The target is bacterial small ribosomal subunit protein uS15.

Target sequence: MALEKEEKSQIINNYQLHETDTGSPEVQVALLTERINQLIEHLRVHIHDHHSRRGLLKLVGRRRRLLNYLQSKDRERYRKVINSLGLRR

Starting nanobody, numbered sequentially: QVQLQESGGGLVAAGGSLRLSCAASGNLDSFASLGWYRQAPGKERELVASIRPIGVTRYADSVKGRFTISRDNAKNTVYLAMASLKPEDTAVYYCAAREKGDAYDVGPGTLGTSYWGQGTQVTVSS

Predicted starting complex, target first:
């Protein structure tokens, strides 16, 4: 599920480490999390849409890998991104 | 057990405004997402608006520019300000909350831990 331009920009502005940062782990996790949120909202009313459910699983796997990387590199940055995005460990 | 209670629904003329409120029995910060859904007779329930902890909002295309979702953490209340109402906005409106999900695991609870209010009727007369 693709993000609208304004949604993407708002997320990038909240998580970028510097003005040109569009690829940091925080930005990538934040973008994945909003895509996941939108798929969850879709699936709450379309509970039998197995294609979307499979897509959700793929995005969560990608987010898990980035979070593992961030946690190993900088635990405090990891904790901040988890808390701000409304996630549990 | 989280309880959600909607209020503010009613009958309003086309072009009018209403503000829906949703009082939560728990702390709003405990949720990953808060939002409003609606269901018109004979239709599927659809997302109207949602808000994330960092303030990112999402709206259905049919309500963009007319509806605004907001939250007041001190009052544990979520609002839906509805302006320029149209007859097609007539529906039962439901407040919804989703618990924070596990960052590392896509278990059954990722989709299943949701709370719904009882709903409030909004009727827009032409």
């Amino acid at each position: 599920m693709a993000l609208e331009k304004e949604e993407k920009s708002q997320i990038i502005n909240n998580y970028q480490l510097h003005e040109t940062d569009t690829g940091s782990p925080e930005v990538q996790v934040a973008l994945l999390t909003e895509r996941i949120n939108q798929l969850i909202e879709h699936l709450r009313v379309h509970i039998h849409d197995h294609h979307s459910r499979r897509g959700l699983l793929k995005l969560v796997g990608r987010r898990r890998r980035l979070l593992n990387y961030l946690q190993s590199k900088d635990r405090e940055r990891y904790r901040k991104v988890i808390n701000s995005l409304g996630l549990r460990r | 057990q989280v309880q959600l209670q909607e209020s503010g629904g009613g009958l309003v003329a086309a072009g009018g405004s209403l503000r829906l409120s949703c009082a939560a029995s728990g702390n709003l910060d405990s949720f990953a997402s808060l939002g409003w859904y609606r269901q018109a007779p004979g239709k599927e329930r659809e997302l109207v608006a949602s808000i994330r902890p960092i303030g990112v909002t999402r709206y259905a295309d049919s309500v963009k520019g007319r509806f605004t979702i907001s939250r007041d953490n001190a009052k544990n209340t979520v609002y839906l300000a509805m302006a320029s109402l149209k007859p097609e906005d007539t529906a039962v409106y439901y407040c919804a909350a989703r618990e924070k999900g596990d960052a590392y695991d896509v278990g059954p609870g990722t989709l299943g831990t949701s709370y719904w209010g009882q709903g409030t009727q909004v009727t827009v007369s032409s």

Every structure and binding verdict here is computed rather than measured.

## Round 1: Ser33His/Val106Trp

The Ser33His/Val106Trp variant is predicted to bind worse and is dropped. In CDR1, His33 gains hydrogen bonds to target Glu41 and Arg44. In CDR3, however, Val106 rests against target Leu57 and Val60, whereas tryptophan only grazes target Arg64. The lost hydrophobic packing may outweigh the new polar contacts.

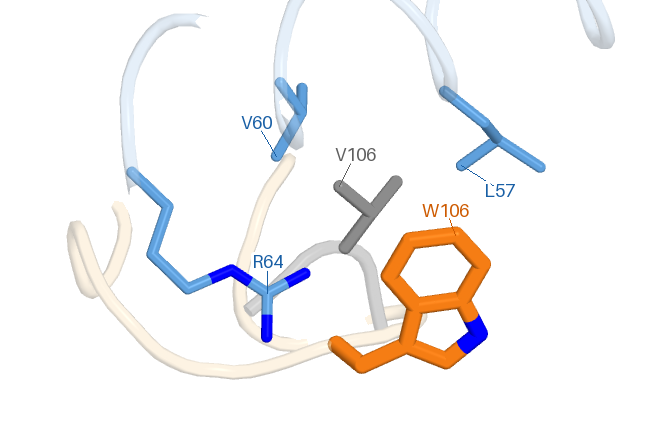
Val106Trp, with the old side chain gray, the new one orange, and target Leu57, Val60 and Arg64 blue. Here and below, any dashes link polar atoms that lie close in one sampled model; the discussion ignores those that don't recur across predictions.

## Round 2: Val56His/Ala103Val

The model says Val56His/Ala103Val weakens the interface. His56 in CDR2 sits more snugly against target Gln10 and Ile11. Val103 in CDR3 reaches target Leu67, but binder Tyr104 loses that same contact, so the branched side chain may be displacing its neighbor.

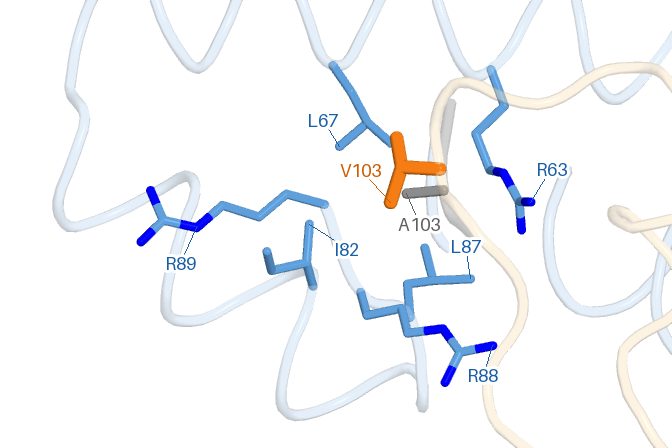
Ala103Val near target Leu67, Leu87 and Arg88.

## Round 3: Ser33Arg/Gly101Asn

For Ser33Arg/Gly101Asn, the predicted call is far worse. In the baseline, Ser33 brushes target Glu41, and Gly101 in CDR3 shares a backbone hydrogen bond with target Arg88. The variant cannot be placed reliably, so its contacts offer no explanation.

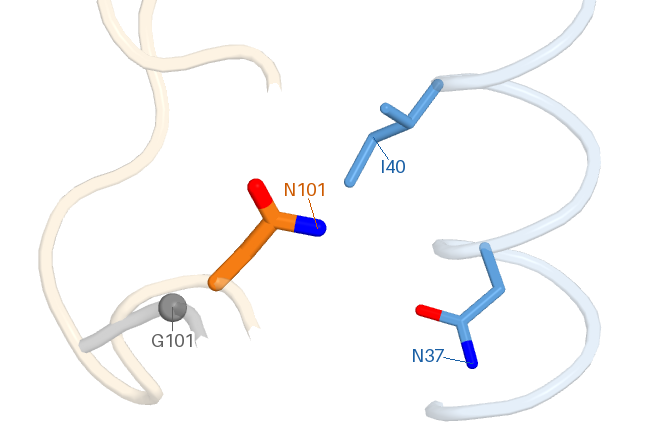
Gly101Asn with target Asn37 and Ile40.

## Round 4: Gly101Ser/Asp105Asn

When Gly101Ser/Asp105Asn is applied, binding is expected to stay about the same. Ser101 keeps the bond to target Arg88, which uses only main-chain atoms. Asp105 has no steady partner, and asparagine merely skims target Val60. The starting design remains the baseline.

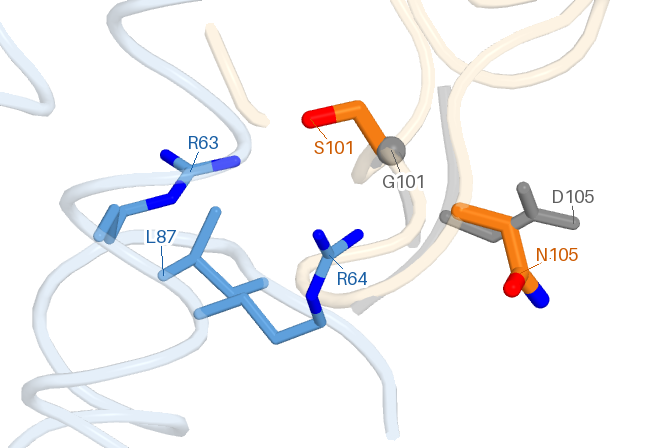
Gly101Ser/Asp105Asn with target Arg63, Arg64 and Leu87.

## Round 5: Arg52Asn/Lys100Ala

Grafting Arg52Asn/Lys100Ala onto the baseline loosens its predicted grip. Arg52 in CDR2 forms salt bridges with target Glu34 and Glu41; the shorter, neutral asparagine manages only a hydrogen bond to Glu34. Binder Leu47 and Ser50 also lose hold of target Glu41, while trimming Lys100 reduces CDR3 packing against target Gly86. Lost charge pairing is a likely cause.

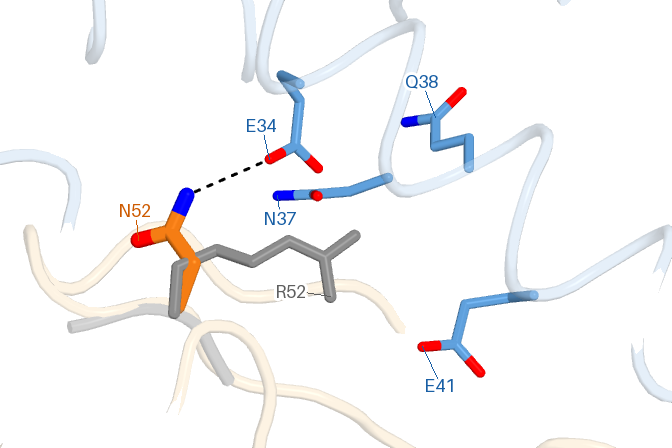
Arg52Asn with target Glu34, Asn37 and Glu41.

## Round 6: Arg52Leu/Ala103Lys

The Arg52Leu/Ala103Lys variant is dropped, with far worse predicted binding. No dependable pose emerges. Leucine cannot replace the salt bridges of Arg52, and lysine brings a long, charged chain to where Ala103 meets target Leu87; either could hurt.

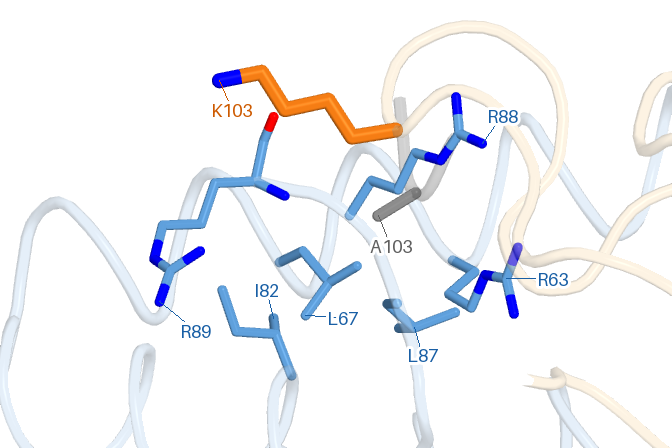
Ala103Lys with target Leu67, Ile82 and Leu87.

## Round 7: Val56Asn/Gly101Gln

The model says Val56Asn/Gly101Gln strengthens the interface, and both substitutions enter the baseline. Where Val56 makes only glancing contact, Asn56 lies against target Gln10 and hydrogen-bonds to target Glu34. Nearby, binder Ile54 reaches target Asn14, and the backbone of binder Thr57 bonds to target Gln10. Gln101 retains the backbone bond to target Arg88. The new contacts suggest a better-seated CDR2, although neither substitution is tested alone.

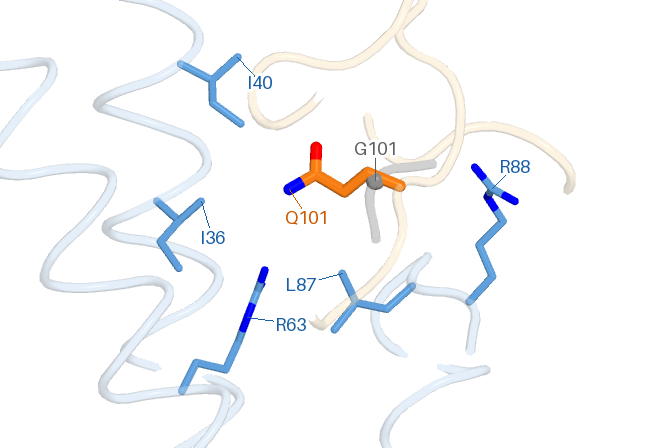
Gly101Gln with target Ile40, Arg63 and Arg88.

## Round 8: Ser114Trp

For Ser114Trp, the predicted call is better, and it joins the baseline. This CDR3 position trades a hydrogen bond to target Arg44 for packing across target Ile40, Glu41 and Arg44. A broad ring can cover both a hydrophobic residue and the carbon stems of charged ones, which plausibly explains the gain. Binder Arg98 also no longer sits near target Arg44, perhaps easing repulsion.

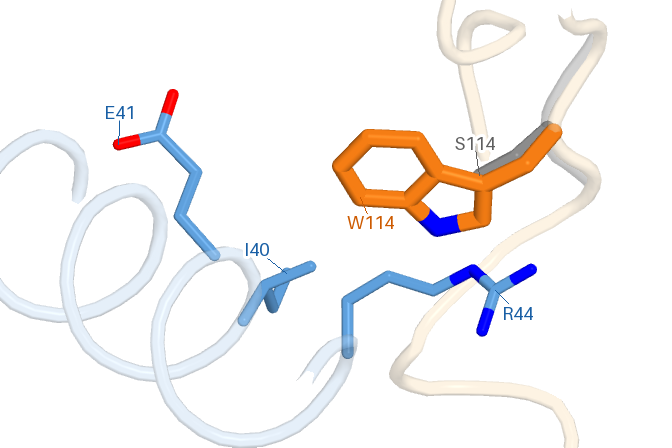
Ser114Trp with target Ile40, Glu41 and Arg44.

## Round 9: Ser50Ala

With Ser50Ala applied, modelled binding is essentially unchanged, and the baseline keeps serine. Removing this CDR2 hydroxyl costs a hydrogen bond to target Glu41. That bond appears dispensable, possibly because binder Arg52 and Arg58 already pair with the same carboxylate.

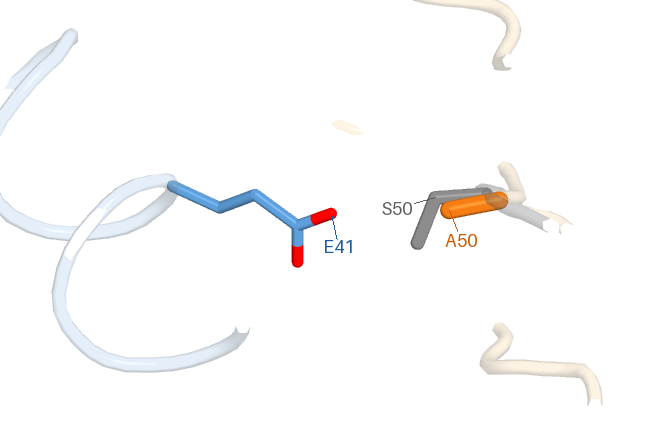
Ser50Ala beside target Glu41.

## Round 10: Arg52Ala/Gln101Gly/Asp105Leu/Trp114Gly

Adding Arg52Ala/Gln101Gly/Asp105Leu/Trp114Gly to the baseline greatly loosens its predicted grip, leaving no trustworthy pose. Gln101 bonds through its backbone and Asp105 hardly meets the target, so the likelier costs are the salt bridges of Arg52 and the packing of Trp114.

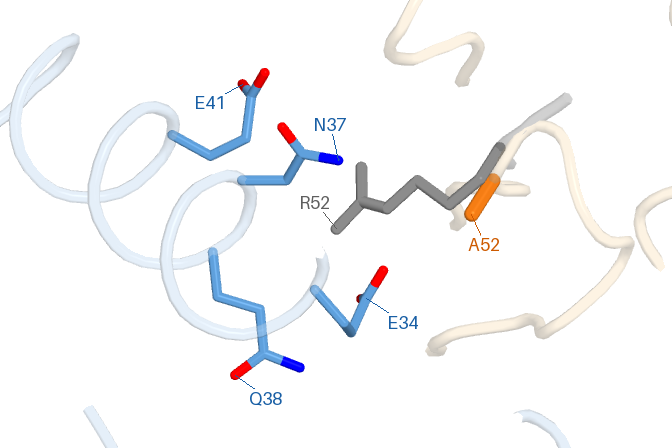
Arg52Ala with target Glu34, Asn37 and Glu41.

## Round 11: Arg52His/Arg58Asn/Gln101Trp/Trp114Tyr

The Arg52His/Arg58Asn/Gln101Trp/Trp114Tyr variant is predicted to bind far worse and is discarded. Its placement is uncertain, but it lacks both CDR2 arginines that pair with target Glu41. That loss may matter most, though the CDR3 changes could contribute.

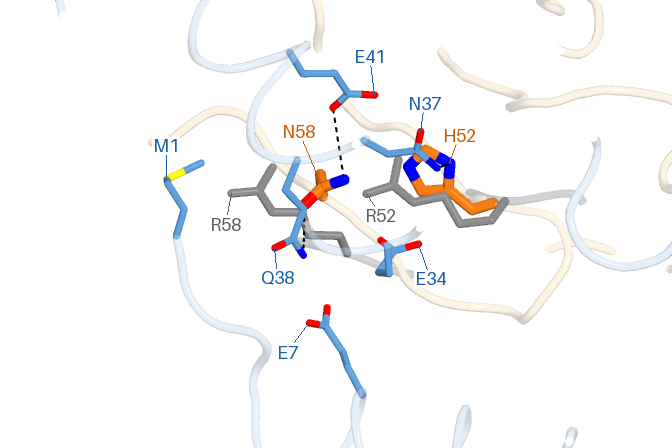
Arg52His/Arg58Asn with target Glu34, Gln38 and Glu41.

## Round 12: Arg52Ile/Pro53Ala/Ile54Glu/Leu111Phe

The model says Arg52Ile/Pro53Ala/Ile54Glu/Leu111Phe sharply weakens the interface. Besides removing Arg52 and a loop-stiffening proline, it puts a negative charge where Ile54 meets target Asn14, Tyr15 and Ser84. It also enlarges Leu111, the CDR3 residue against target Ile40 and Leu43. Without a reliable pose, the cause stays open.

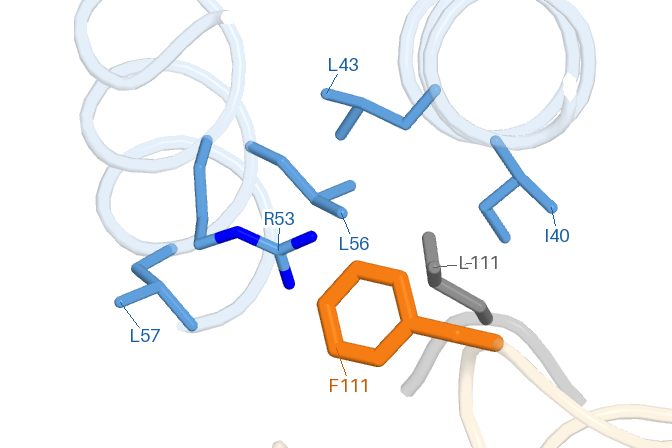
Leu111Phe with target Ile40, Leu43 and Leu56.

## Round 13: Arg52His

For Arg52His alone, the predicted call is far worse. Histidine still reaches target Glu34, Asn37 and Glu41, but hydrogen bonds replace the salt bridges. Binder Leu47, Ile54 and Thr57 lose contacts too. Since histidine is shorter and mostly neutral, this isolated change suggests that the acidic patch needs arginine's charge and reach.

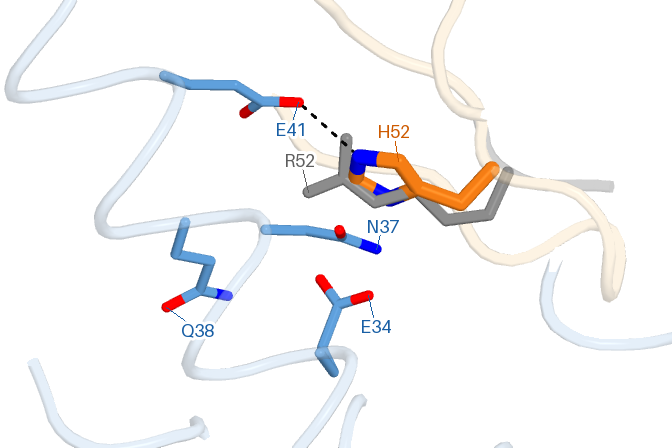
Arg52His with target Glu34, Asn37 and Glu41.

## Round 14: Arg52Asn/Arg58Phe/Gln101Gly/Ala103Pro

When Arg52Asn/Arg58Phe/Gln101Gly/Ala103Pro is applied, binding is expected to weaken greatly. The model settles on no clear arrangement. Both positive partners of target Glu41 are gone, and proline, lacking an amide hydrogen, may disrupt the backbone pairing between binder position 103 and target Arg88.

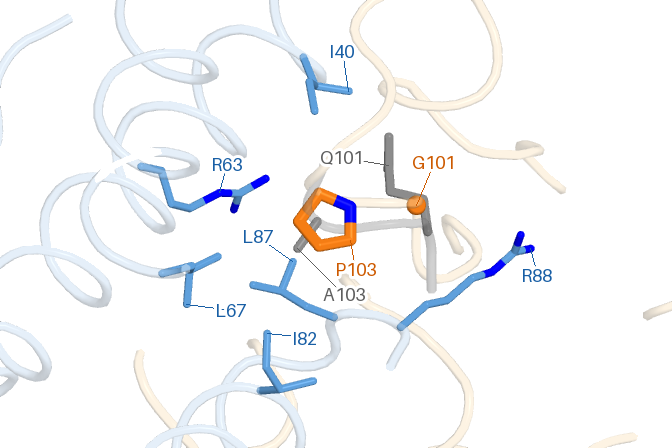
Gln101Gly/Ala103Pro with target Arg63, Leu87 and Arg88.

## Round 15: Ile54Lys/Asn56Val/Lys100Arg/Tyr104Leu

Grafting Ile54Lys/Asn56Val/Lys100Arg/Tyr104Leu onto the baseline improves its predicted grip, and all four are carried forward. Lys54 preserves packing against target Tyr15 and Ser84 while bonding to the backbone of target Asn14. Arg100 stays against target Gly86 and adds hydrogen bonds to the target's Asn83 side chain and its Asn83 and Leu87 backbone.

Position 56 returns to valine, giving up the bond to target Glu34 and resting against target Gln10 and Ile11. Leu104 loses tyrosine's hydrogen bonds to target Asn68 and Tyr78 but still covers target Arg64 and Leu67. Long hydrogen-bond donors reaching the target's backbone may outweigh these losses, though the credit belongs to the set.

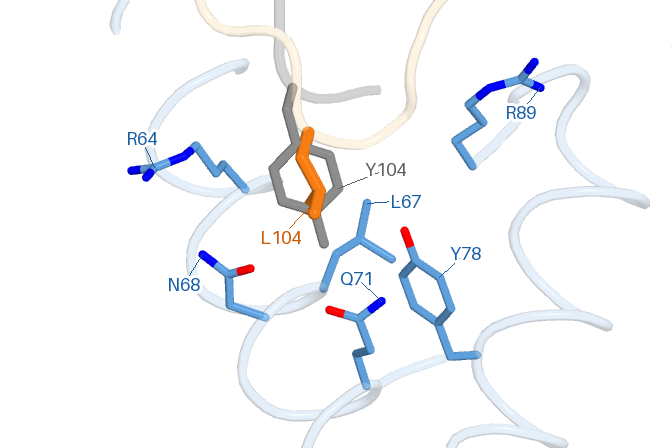
Tyr104Leu with target Arg64, Leu67, Asn68 and Tyr78.

## Round 16: Lys54Phe/Val56Ile/Ala103Pro/Leu111Phe

The Lys54Phe/Val56Ile/Ala103Pro/Leu111Phe variant is dropped, as it is predicted to bind worse. Phe54 loses the bond to target Asn14, Ile56 makes only light contact, and Pro103 forfeits the backbone bond to target Arg88. Phe111 gains target Arg53 and Leu56, but both it and binder Trp114 leave target Ile40. The extra hydrophobic bulk apparently fails to repay these losses.

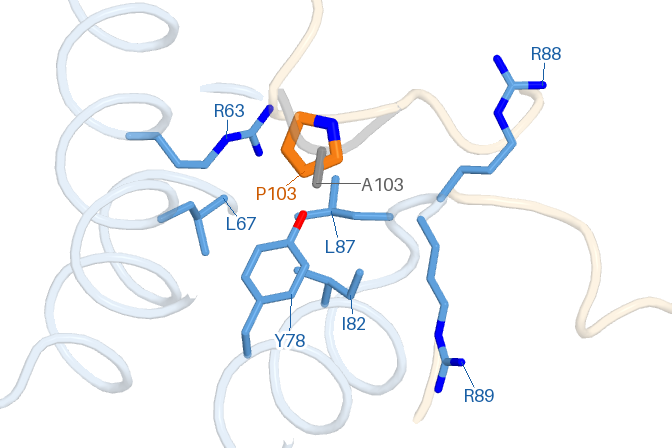
Ala103Pro with target Leu67, Leu87 and Arg88.

## Round 17: Gly109Gln

The model says Gly109Gln leaves the interface about as it is, so the baseline stands. Neither residue makes lasting contact with the target, which probably explains why this CDR3 position tolerates the change.

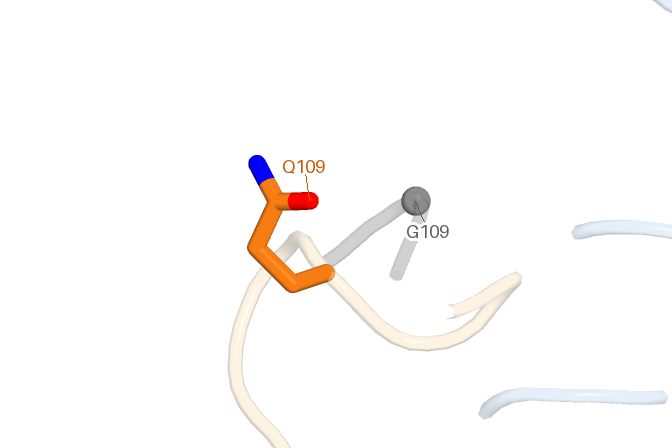
Gly109Gln, with the old binder laid onto the new pose and no target residue close enough to draw.

## Round 18: Arg58Thr/Arg100His/Gln101Glu/Val106Thr

For Arg58Thr/Arg100His/Gln101Glu/Val106Thr, the predicted call is far worse. Thr58 loses the salt bridge to target Glu41, and His100 exchanges bonds to target Asn83 and Leu87 for bonds to target Gly86 and Arg88. Thr106 keeps target Val60 but releases target Arg64. Glu101 gains a salt bridge to target Arg63, seemingly too little to compensate.

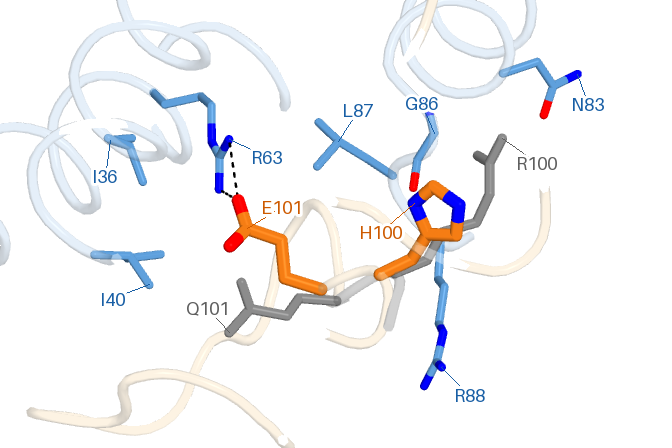
Arg100His/Gln101Glu with target Arg63, Asn83, Gly86 and Arg88.

## What the predictions favor

The best design comes from round 15 and is predicted to bind far better than the start. It carries Ile54Lys/Lys100Arg/Gly101Gln/Tyr104Leu/Ser114Trp.

Final sequence: QVQLQESGGGLVAAGGSLRLSCAASGNLDSFASLGWYRQAPGKERELVASIRPKGVTRYADSVKGRFTISRDNAKNTVYLAMASLKPEDTAVYYCAARERQDALDVGPGTLGTWYWGQGTQVTVSS

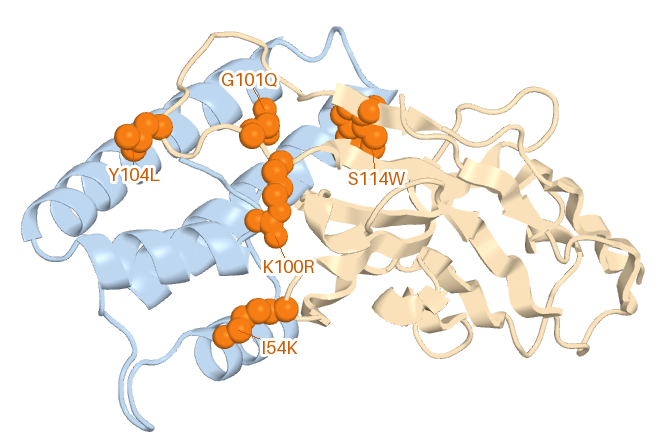
The final complex, with the target pale blue, the binder pale orange and the side chains that differ from the start as orange spheres.

The predictions favor long, positive side chains facing target Glu34 and Glu41. The evidence is clearest for binder Arg52, since every variant lacking it fares worse; Arg58 also looks useful but is changed only alongside other positions. Tryptophan at binder position 114, covering target Ile40 and Arg44, is the one gain shown in isolation.

Combined substitutions support long donors at binder positions 54 and 100, reaching the target's backbone, and aliphatic packing from binder Leu104, Val106 and Leu111. Binder positions 101 and 103 hold target Arg88 through their backbones, with small alanine preferred at 103. The predictions argue against neutral replacements for Arg52 and Arg58 and, less directly, against proline at 103 or bulky rings at 106 and 111.